The binder covers a surface made of short strands and the loops beside them, on a carboxypeptidase regulatory-like domain-containing protein from a Xanthomonadales bacterium. The surface combines exposed backbone and small hydrophobic patches with a few acidic side chains. Every structure and outcome here is computed, and none has been measured in a lab.

Target sequence: MSDPVTGAIRGSVTDTQGEDLPGVTVTLKGLSNSQPTKVVVSDAEGQFRFLGLPPGQYEVIAQMAGFSPFDDRDVYVRIDQTTQVRVVLSPNHME

Starting binder, a 93-residue helical miniprotein: SDKEKAYRYLKFAEKYADAGKQLDALSAFSFVVGIAVRNGYDKEILDAVKKVARKYDDEIFERLAEAVEKLMKEGDYDYVLEEIEKIIIALLQ

Predicted structure:
């Protein structure tokens, strides 16, 4: 059941070989509103969700040790819609 | 294999914890827990996470270990993710 004036973001996190990555820290920042920063962690299938978001422009940052960070500032949330974000993390050549 | 990945990342968690890099260690622990969950809540892997986390006598890693214990008893992975998320938010402030 959606909130009356909100939307959502959902997404997936994989490495460059397409393997699902659990435990990735995904940070959401509002760019066009005063939404407080939110943090979730990708689940066992590499999935994440942010629910109940006011409409607006958002930044999605995904971080995991051993990988270069992902940063997308062009994520838009609209009422009663779920925006999809596909995150692919590249190794930063850590062991 | 998932088991090899789990133990490799558990070593990374130790490396980061030894270096005082709490966020990086927590990320590596979180990966290992996720691997255990997608492999039928593998007890050997989950026990290893608890053991390594408790090695450091660290409030944050103890919270993780307690969450993993609850996961093993009740199967509530969302609880573990929520606890990790709270810890991360606290560390970023």
């Amino acid at each position: 059941m959606s909130d009356p004036v909100t939307g959502a973001i959902r997404g997936s996190v994989t490495d460059t070989q397409g393997e699902d990555l659990p435990g990735v820290t995904v940070t959401l920042k509002g760019l066009s509103n005063s939404q407080p920063t939110k943090v979730v962690v990708s689940d066992a299938e590499g999935q994440f969700r942010f629910l109940g978001l006011p409409p607006g422009q958002y930044e999605v940052i995904a971080q995991m040790a051993g990988f270069s960070p992902f940063d997308d500032r062009d994520v838009y949330v609209r009422i009663d819609q779920t925006t999809q974000v596909r995150v692919v993390l590249s190794p930063n050549h850590m062991e | 294999s998932d088991k090899e990945k789990a133990y490799r990342y558990l070593k990374f968690a130790e490396k980061y914890a030894d270096a005082g890099k709490q966020l990086d260690a927590l990320s590596a622990f979180s990966f290992v827990v996720g691997i255990a969950v997608r492999n039928g809540y593998d007890k050997e892997i989950l026990d290893a996470v608890k053991k390594v986390a408790r090695k450091y006598d660290d409030e944050i890693f103890e919270r993780l270990a307690e969450a993993v214990e609850k996961l093993m008893k009740e199967g509530d992975y969302d609880y573990v993710l929520e606890e990790i998320e709270k810890i991360i938010i606290a560390l970023l402030q």

At the start, binder helix 1 places Y9 on target M64 and Y16 on target A65, while K5 forms a salt bridge with target E19. On helix 2, S30 rests on target G23, F31 on target P22 and M64, and V37 on target A44, and R38 hydrogen-bonds to the backbone of target D20. Helix 5, from Y77 to I89, follows the target's V39–D43 strand. Each candidate makes substitutions in the working design, the best binder so far, and is compared with it.

I84L/E85S: a better binder, by prediction. On helix 5, leucine keeps isoleucine's contact with target V41. E85 lies against target V40 and V41 and bonds to the V41 backbone, whereas serine bonds to the V39 backbone, and binder I89 now reaches target T37. A short hydroxyl side chain may suit this strand better than a long acid, though the two effects cannot be separated. Both substitutions enter the working design.

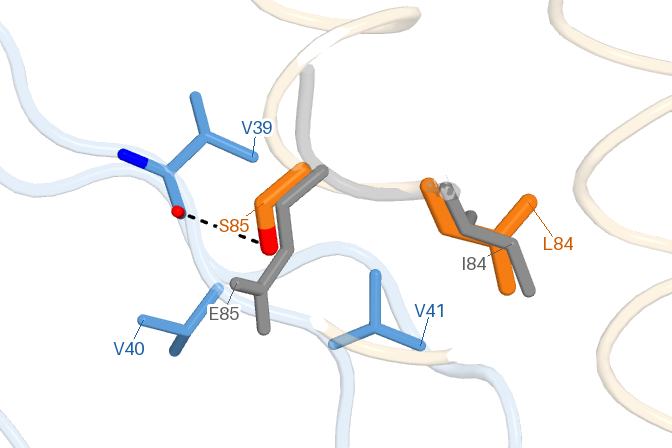
I84L and E85S beside target V39, V40 and V41, with old side chains in gray, new ones in orange and target residues in blue. The close-ups each come from a single predicted structure, whose polar contacts are dashed; the text follows the consensus of the predictions, so the two can differ.

The binder bearing K3R/F31Y is predicted to engage the target about as tightly as the working design does. Position 3 has no steady target contact with either side chain. Tyrosine covers target P22 and M64 as phenylalanine does, so the site appears to accept the hydroxyl without profiting from it. Neither substitution is kept.

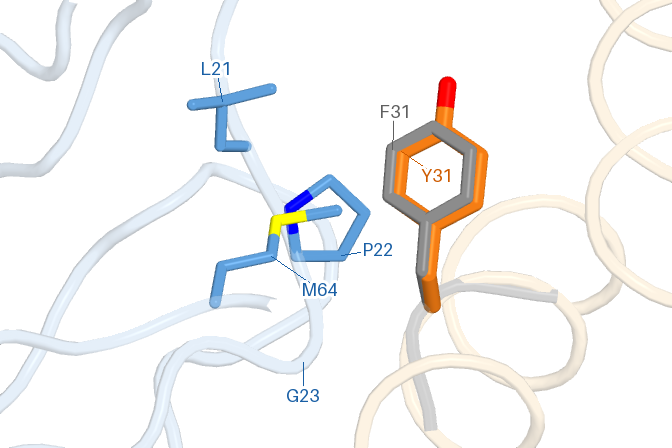
F31Y with target L21, P22, G23 and M64.

For this binder, S27N/R38K greatly hinders predicted binding. S27, on helix 2, bonds to the backbone of target A65, and asparagine trades that bond for one to target T25. Lysine loses arginine's bond to the target D20 backbone and only grazes A44. Either lost backbone bond could matter, and the pair is dropped.

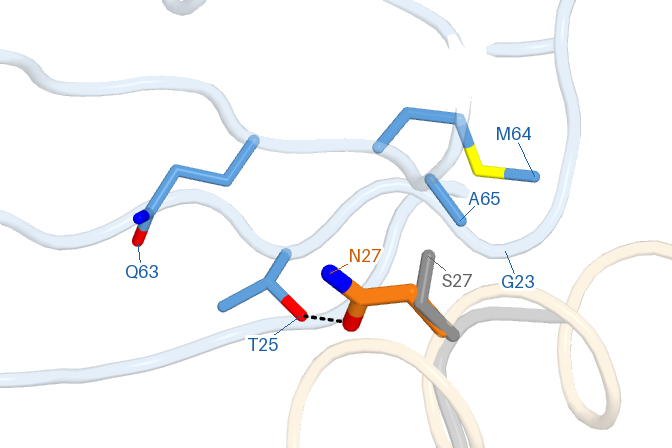
S27N with target G23, T25 and Q63–A65.

I35L/R38L/L81Y: a far worse binder in the model. In the working design, I35 rests on target P22, R38 bonds to the D20 backbone, and L81 lies on target V41 and D43. Leucine's side chain cannot supply arginine's bond, but the candidate has no reliable modelled placement, so its contacts cannot identify the cause.

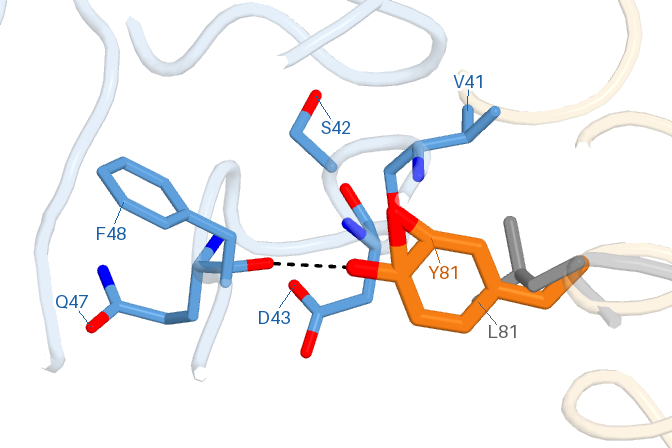
L81Y with target V41–D43, Q47 and F48.

The binder bearing Y16I/L81I/S85T is expected to engage the target far less tightly than the working design does. I16 scarcely reaches target A65, I81 keeps V41 but leaves D43, and T85 touches V39 without serine's backbone bond. Binder F12 gains target A65 and G66, but Y77 loses its bond to the target A44 backbone and I89 leaves T37. All three new side chains branch close to the backbone, which may fit these helical sites poorly.

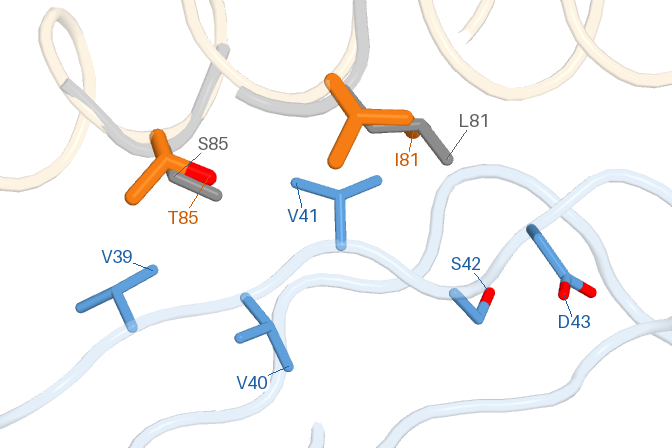
L81I and S85T along target V39–D43.

For this binder, R8I/F31M/V37M sharply weakens computed binding. Position 8 makes no steady contact before or after. M31 still meets target P22 and M64, but M37 hardly touches valine's partner, target A44, and binder Y9 comes off M64. Flexible methionines may pack less well here than a flat ring and a compact valine.

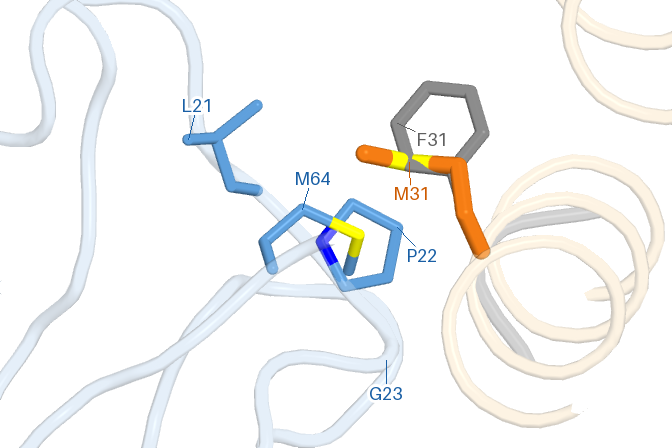
F31M with target L21–G23 and M64.

Y77F/L92K: a much worse predicted binder. Phenylalanine keeps the ring against target D43 and A44 but lacks the hydroxyl for the A44 backbone bond. L92 only brushes target V39, and lysine only brushes T27, V39 and Q63. The missing bond is a plausible cause, although the new charge may also contribute.

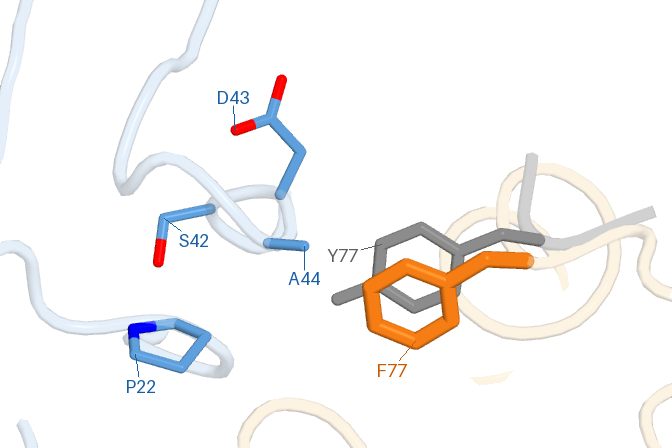
Y77F with target P22 and S42–A44.

The binder bearing F31W/L84I/L92K is modelled to hold the target much less tightly than the working design does. W31 keeps target P22 and M64, I84 keeps V41, and K92 skims T27 and Q63. Elsewhere, binder K5 loses its salt bridge to E19, Y9 leaves M64 and I89 leaves T37. The larger ring may disturb its neighbours, but L92K also belongs to the previous candidate and remains a suspect.

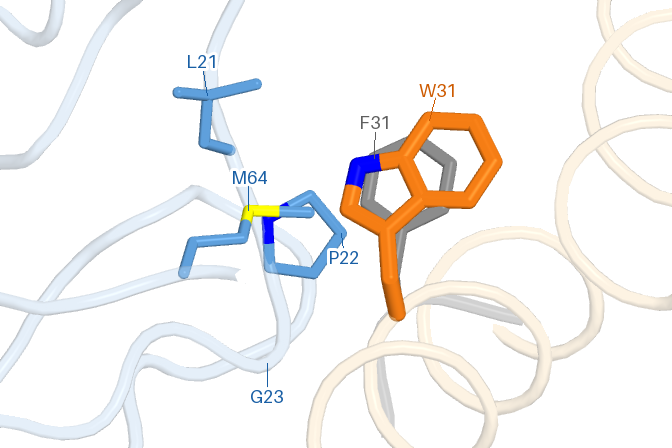
F31W with target L21–G23 and M64.

For this binder, Y9W/S27N/S30G helps predicted binding. Tryptophan extends tyrosine's contact with target M64 to F67. N27 keeps serine's bond to the target A65 backbone, adds bonds to the G23 backbone and T25, and lies against M64. G30 only grazes target P22 and G23, where serine rests firmly on G23. Asparagine makes just the T25 bond in the earlier candidate with S30, so removing that side chain may let it settle between the loops. Binder R38 loses its D20 bond, I88 leaves T25 and I89 leaves T37. All three substitutions join the working design.

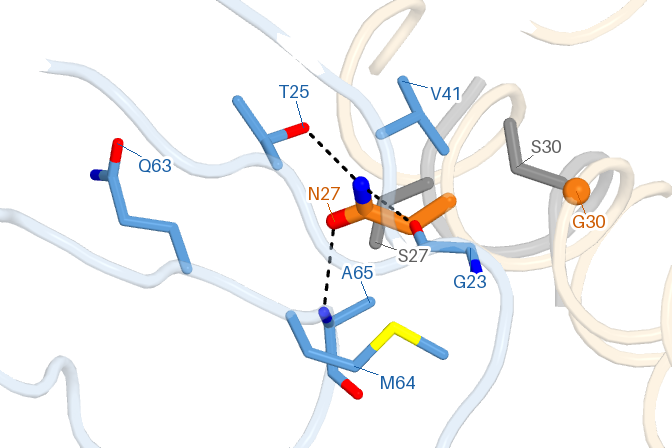
S27N and S30G with target G23, T25, V41 and Q63–A65.

Y16F/R38K/L81F: a worse binder, as computed. F16 stays on target A65, K38 makes firmer contact with A44 than arginine does, and F81 adds A44 to leucine's V41 and D43. However, binder N27 loses M64 and its A65 bond, Y77 loses its A44 bond, and binder D78 approaches the like-charged target D43. The added packing seems to come at the expense of polar contacts, so the working design stands.

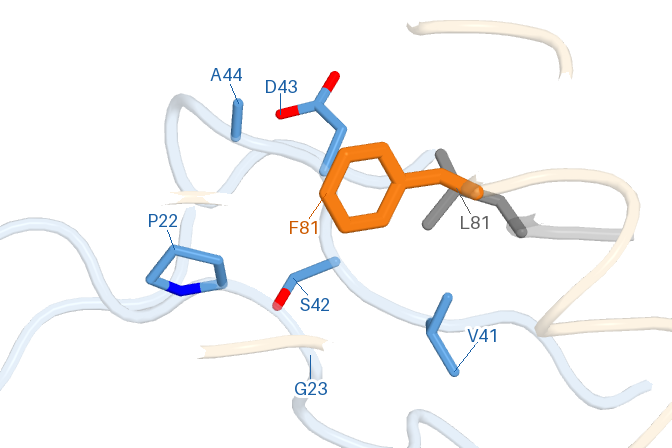
L81F with target P22, G23 and V41–A44.

The binder bearing Y16F/F31Y is predicted to engage the target roughly as tightly as the working design does. F16 retains target A65 and also reaches M94, while Y31 retains P22 and M64. The hydroxyl appears optional at both positions, which points to R38K or L81F as the likelier cost in the previous candidate. Nothing is carried forward.

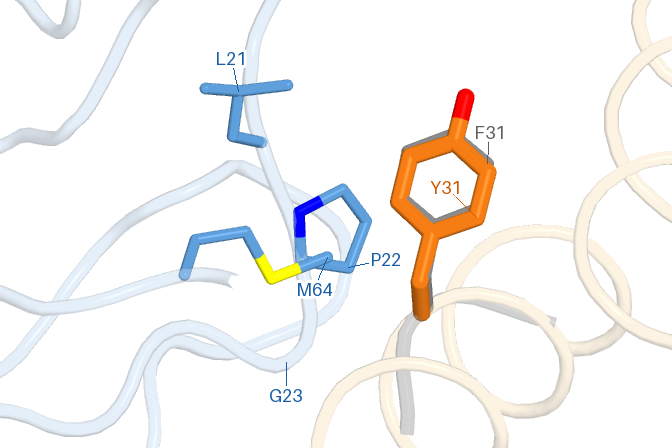
F31Y beside target L21–G23 and M64.

For this binder, Y16H/L81I/L84M hinders modelled binding. H16 has only glancing contact with target A65, and I81 sits loosely over V41–D43, although M84 keeps V41. Binder N27 and S85 lose their bonds to the target A65 and V39 backbones. Histidine and isoleucine seem to fill their sites less well than tyrosine and leucine.

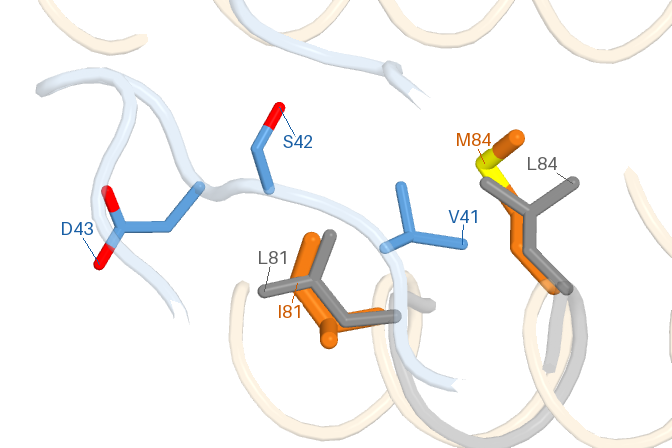
L81I and L84M over target V41–D43.

K5H/V37Y/L84Y: a far worse binder, by prediction. K5 now only brushes target E19, and histidine has no steady contact. The tyrosines keep their predecessors' partners, target A44 and V41, while binder R38 gains A44 and I88 gains T25. But S85 loses its V39 backbone bond, perhaps because the bulky rings shift the binder along the strand.

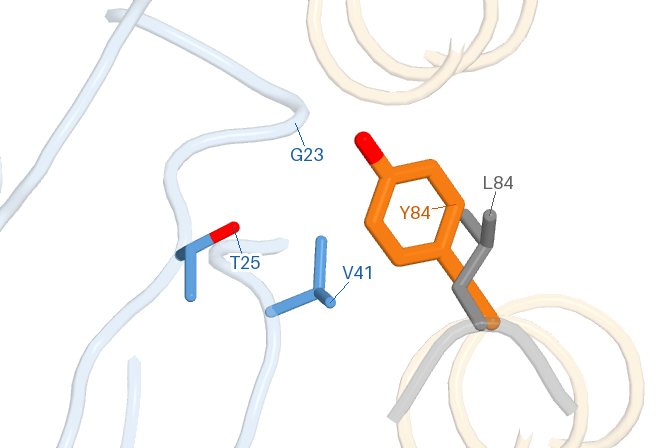
L84Y with target G23, T25 and V41.

The binder bearing N27V/G30A is expected to engage the target less tightly than the working design does. Valine keeps the contact with target M64, but its side chain cannot make asparagine's bonds to G23, T25 and A65. A30 rests on target G23, and binder R38 recovers its D20 bond. These gains apparently do not replace the polar network.

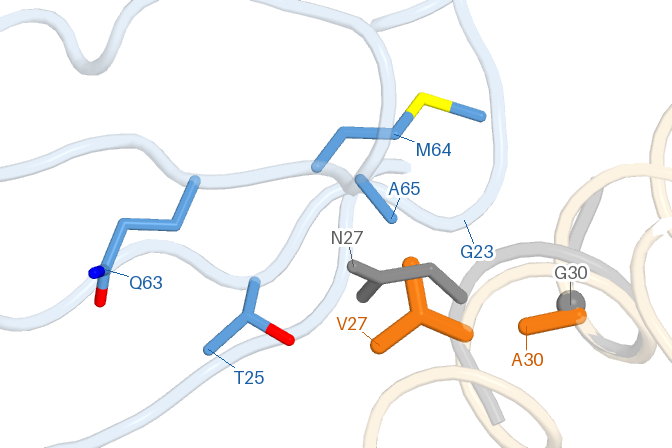
N27V and G30A with target G23, T25 and Q63–A65.

For this binder, G30N/K55E greatly hinders predicted binding. Position 55, on helix 3, has no steady target contact in either form. N30 presses on target G23, which glycine only grazes, and binder N27 loses M64 and both backbone bonds. This supports the idea that N27 needs space at position 30, though an indirect effect of the charge reversal remains possible.

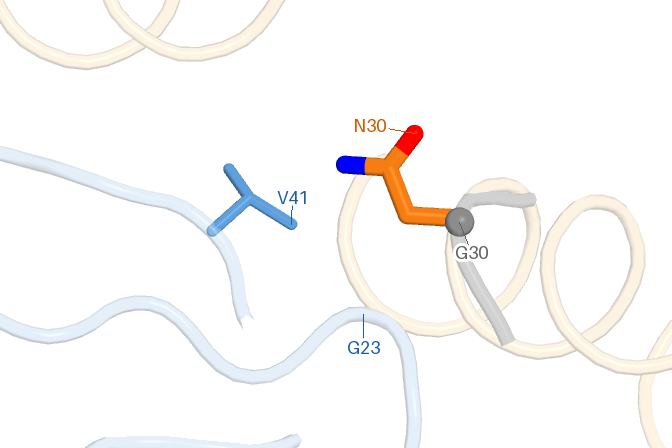
G30N with target G23 and V41.

R8E/R38K/I88K: a much worse binder in the model. Position 8 still has no steady contact, and K38 only skims target A44. K88 abandons isoleucine's contact with target V39, lying on T25 and V41 and bonding to T25 and the G23 backbone. Binder N27 loses its G23 and A65 bonds, and S85 its V39 bond. Lysine may be competing for partners that asparagine already serves.

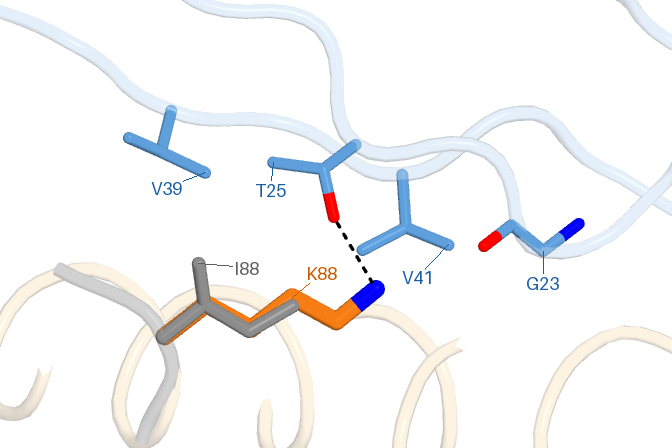
I88K with target G23, T25, V39 and V41.

The binder bearing G34I/S85D is predicted to engage the target far less tightly than the working design does. G34, on helix 2, lies just within reach of target P22 and A44, and S85 bonds to the V39 backbone. Isoleucine could crowd the first site and aspartate could bury a charge at the second, but the model finds no dependable placement to test either idea.

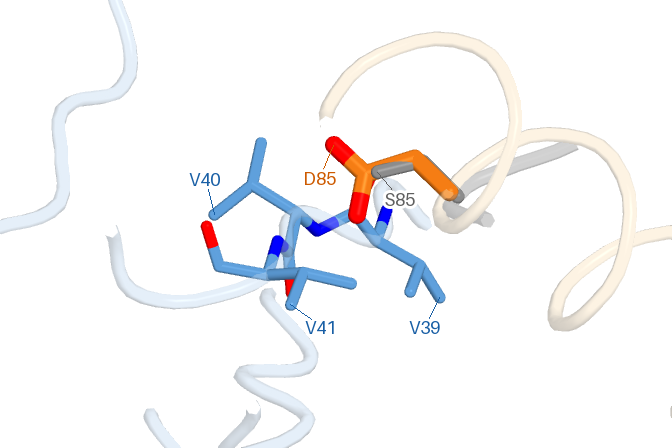
S85D, laid onto the working design's pose, beside target V39–V41.

The best design overall carries Y9W/S27N/S30G/I84L/E85S. It is predicted to bind far better than the starting binder, with a confidently modelled interface.

Final sequence: SDKEKAYRWLKFAEKYADAGKQLDALNAFGFVVGIAVRNGYDKEILDAVKKVARKYDDEIFERLAEAVEKLMKEGDYDYVLEELSKIIIALLQ

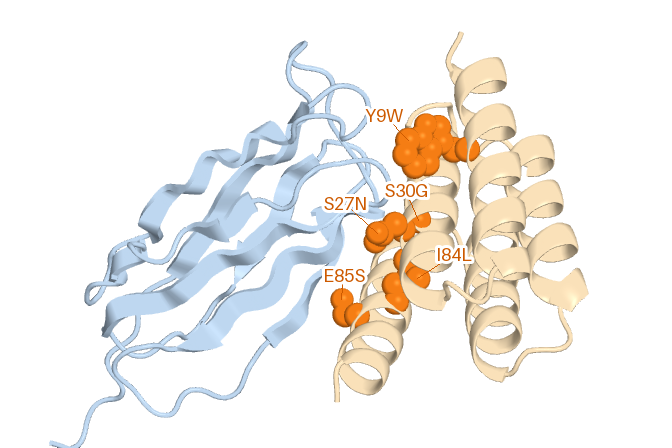
The final complex, with the target in pale blue, the binder in pale orange and side chains that differ from the start as orange spheres.

The predictions favor a binder that hydrogen-bonds to this target's exposed backbone and surrounds those bonds with closely fitted hydrophobic side chains. Because substitutions always come in groups, each preference is an inference. The main polar anchors are binder N27 to target G23, T25 and A65, with glycine at 30 leaving room; Y77 to target A44; and S85 to target V39.

Around the target's P22 and M64–F67 loops, the predictions favor aromatic rings: tryptophan at binder position 9, and phenylalanine or tyrosine at 16 and 31. Along the strand and at A44, they favor aliphatic side chains: valine at 37, leucine at 81 and 84, and isoleucine at 88 and 89. They argue against bulk at 30, 34, 37, 81 and 84, lysine at 38, 88 or 92, an acid at 85, and any extra packing that costs a backbone anchor.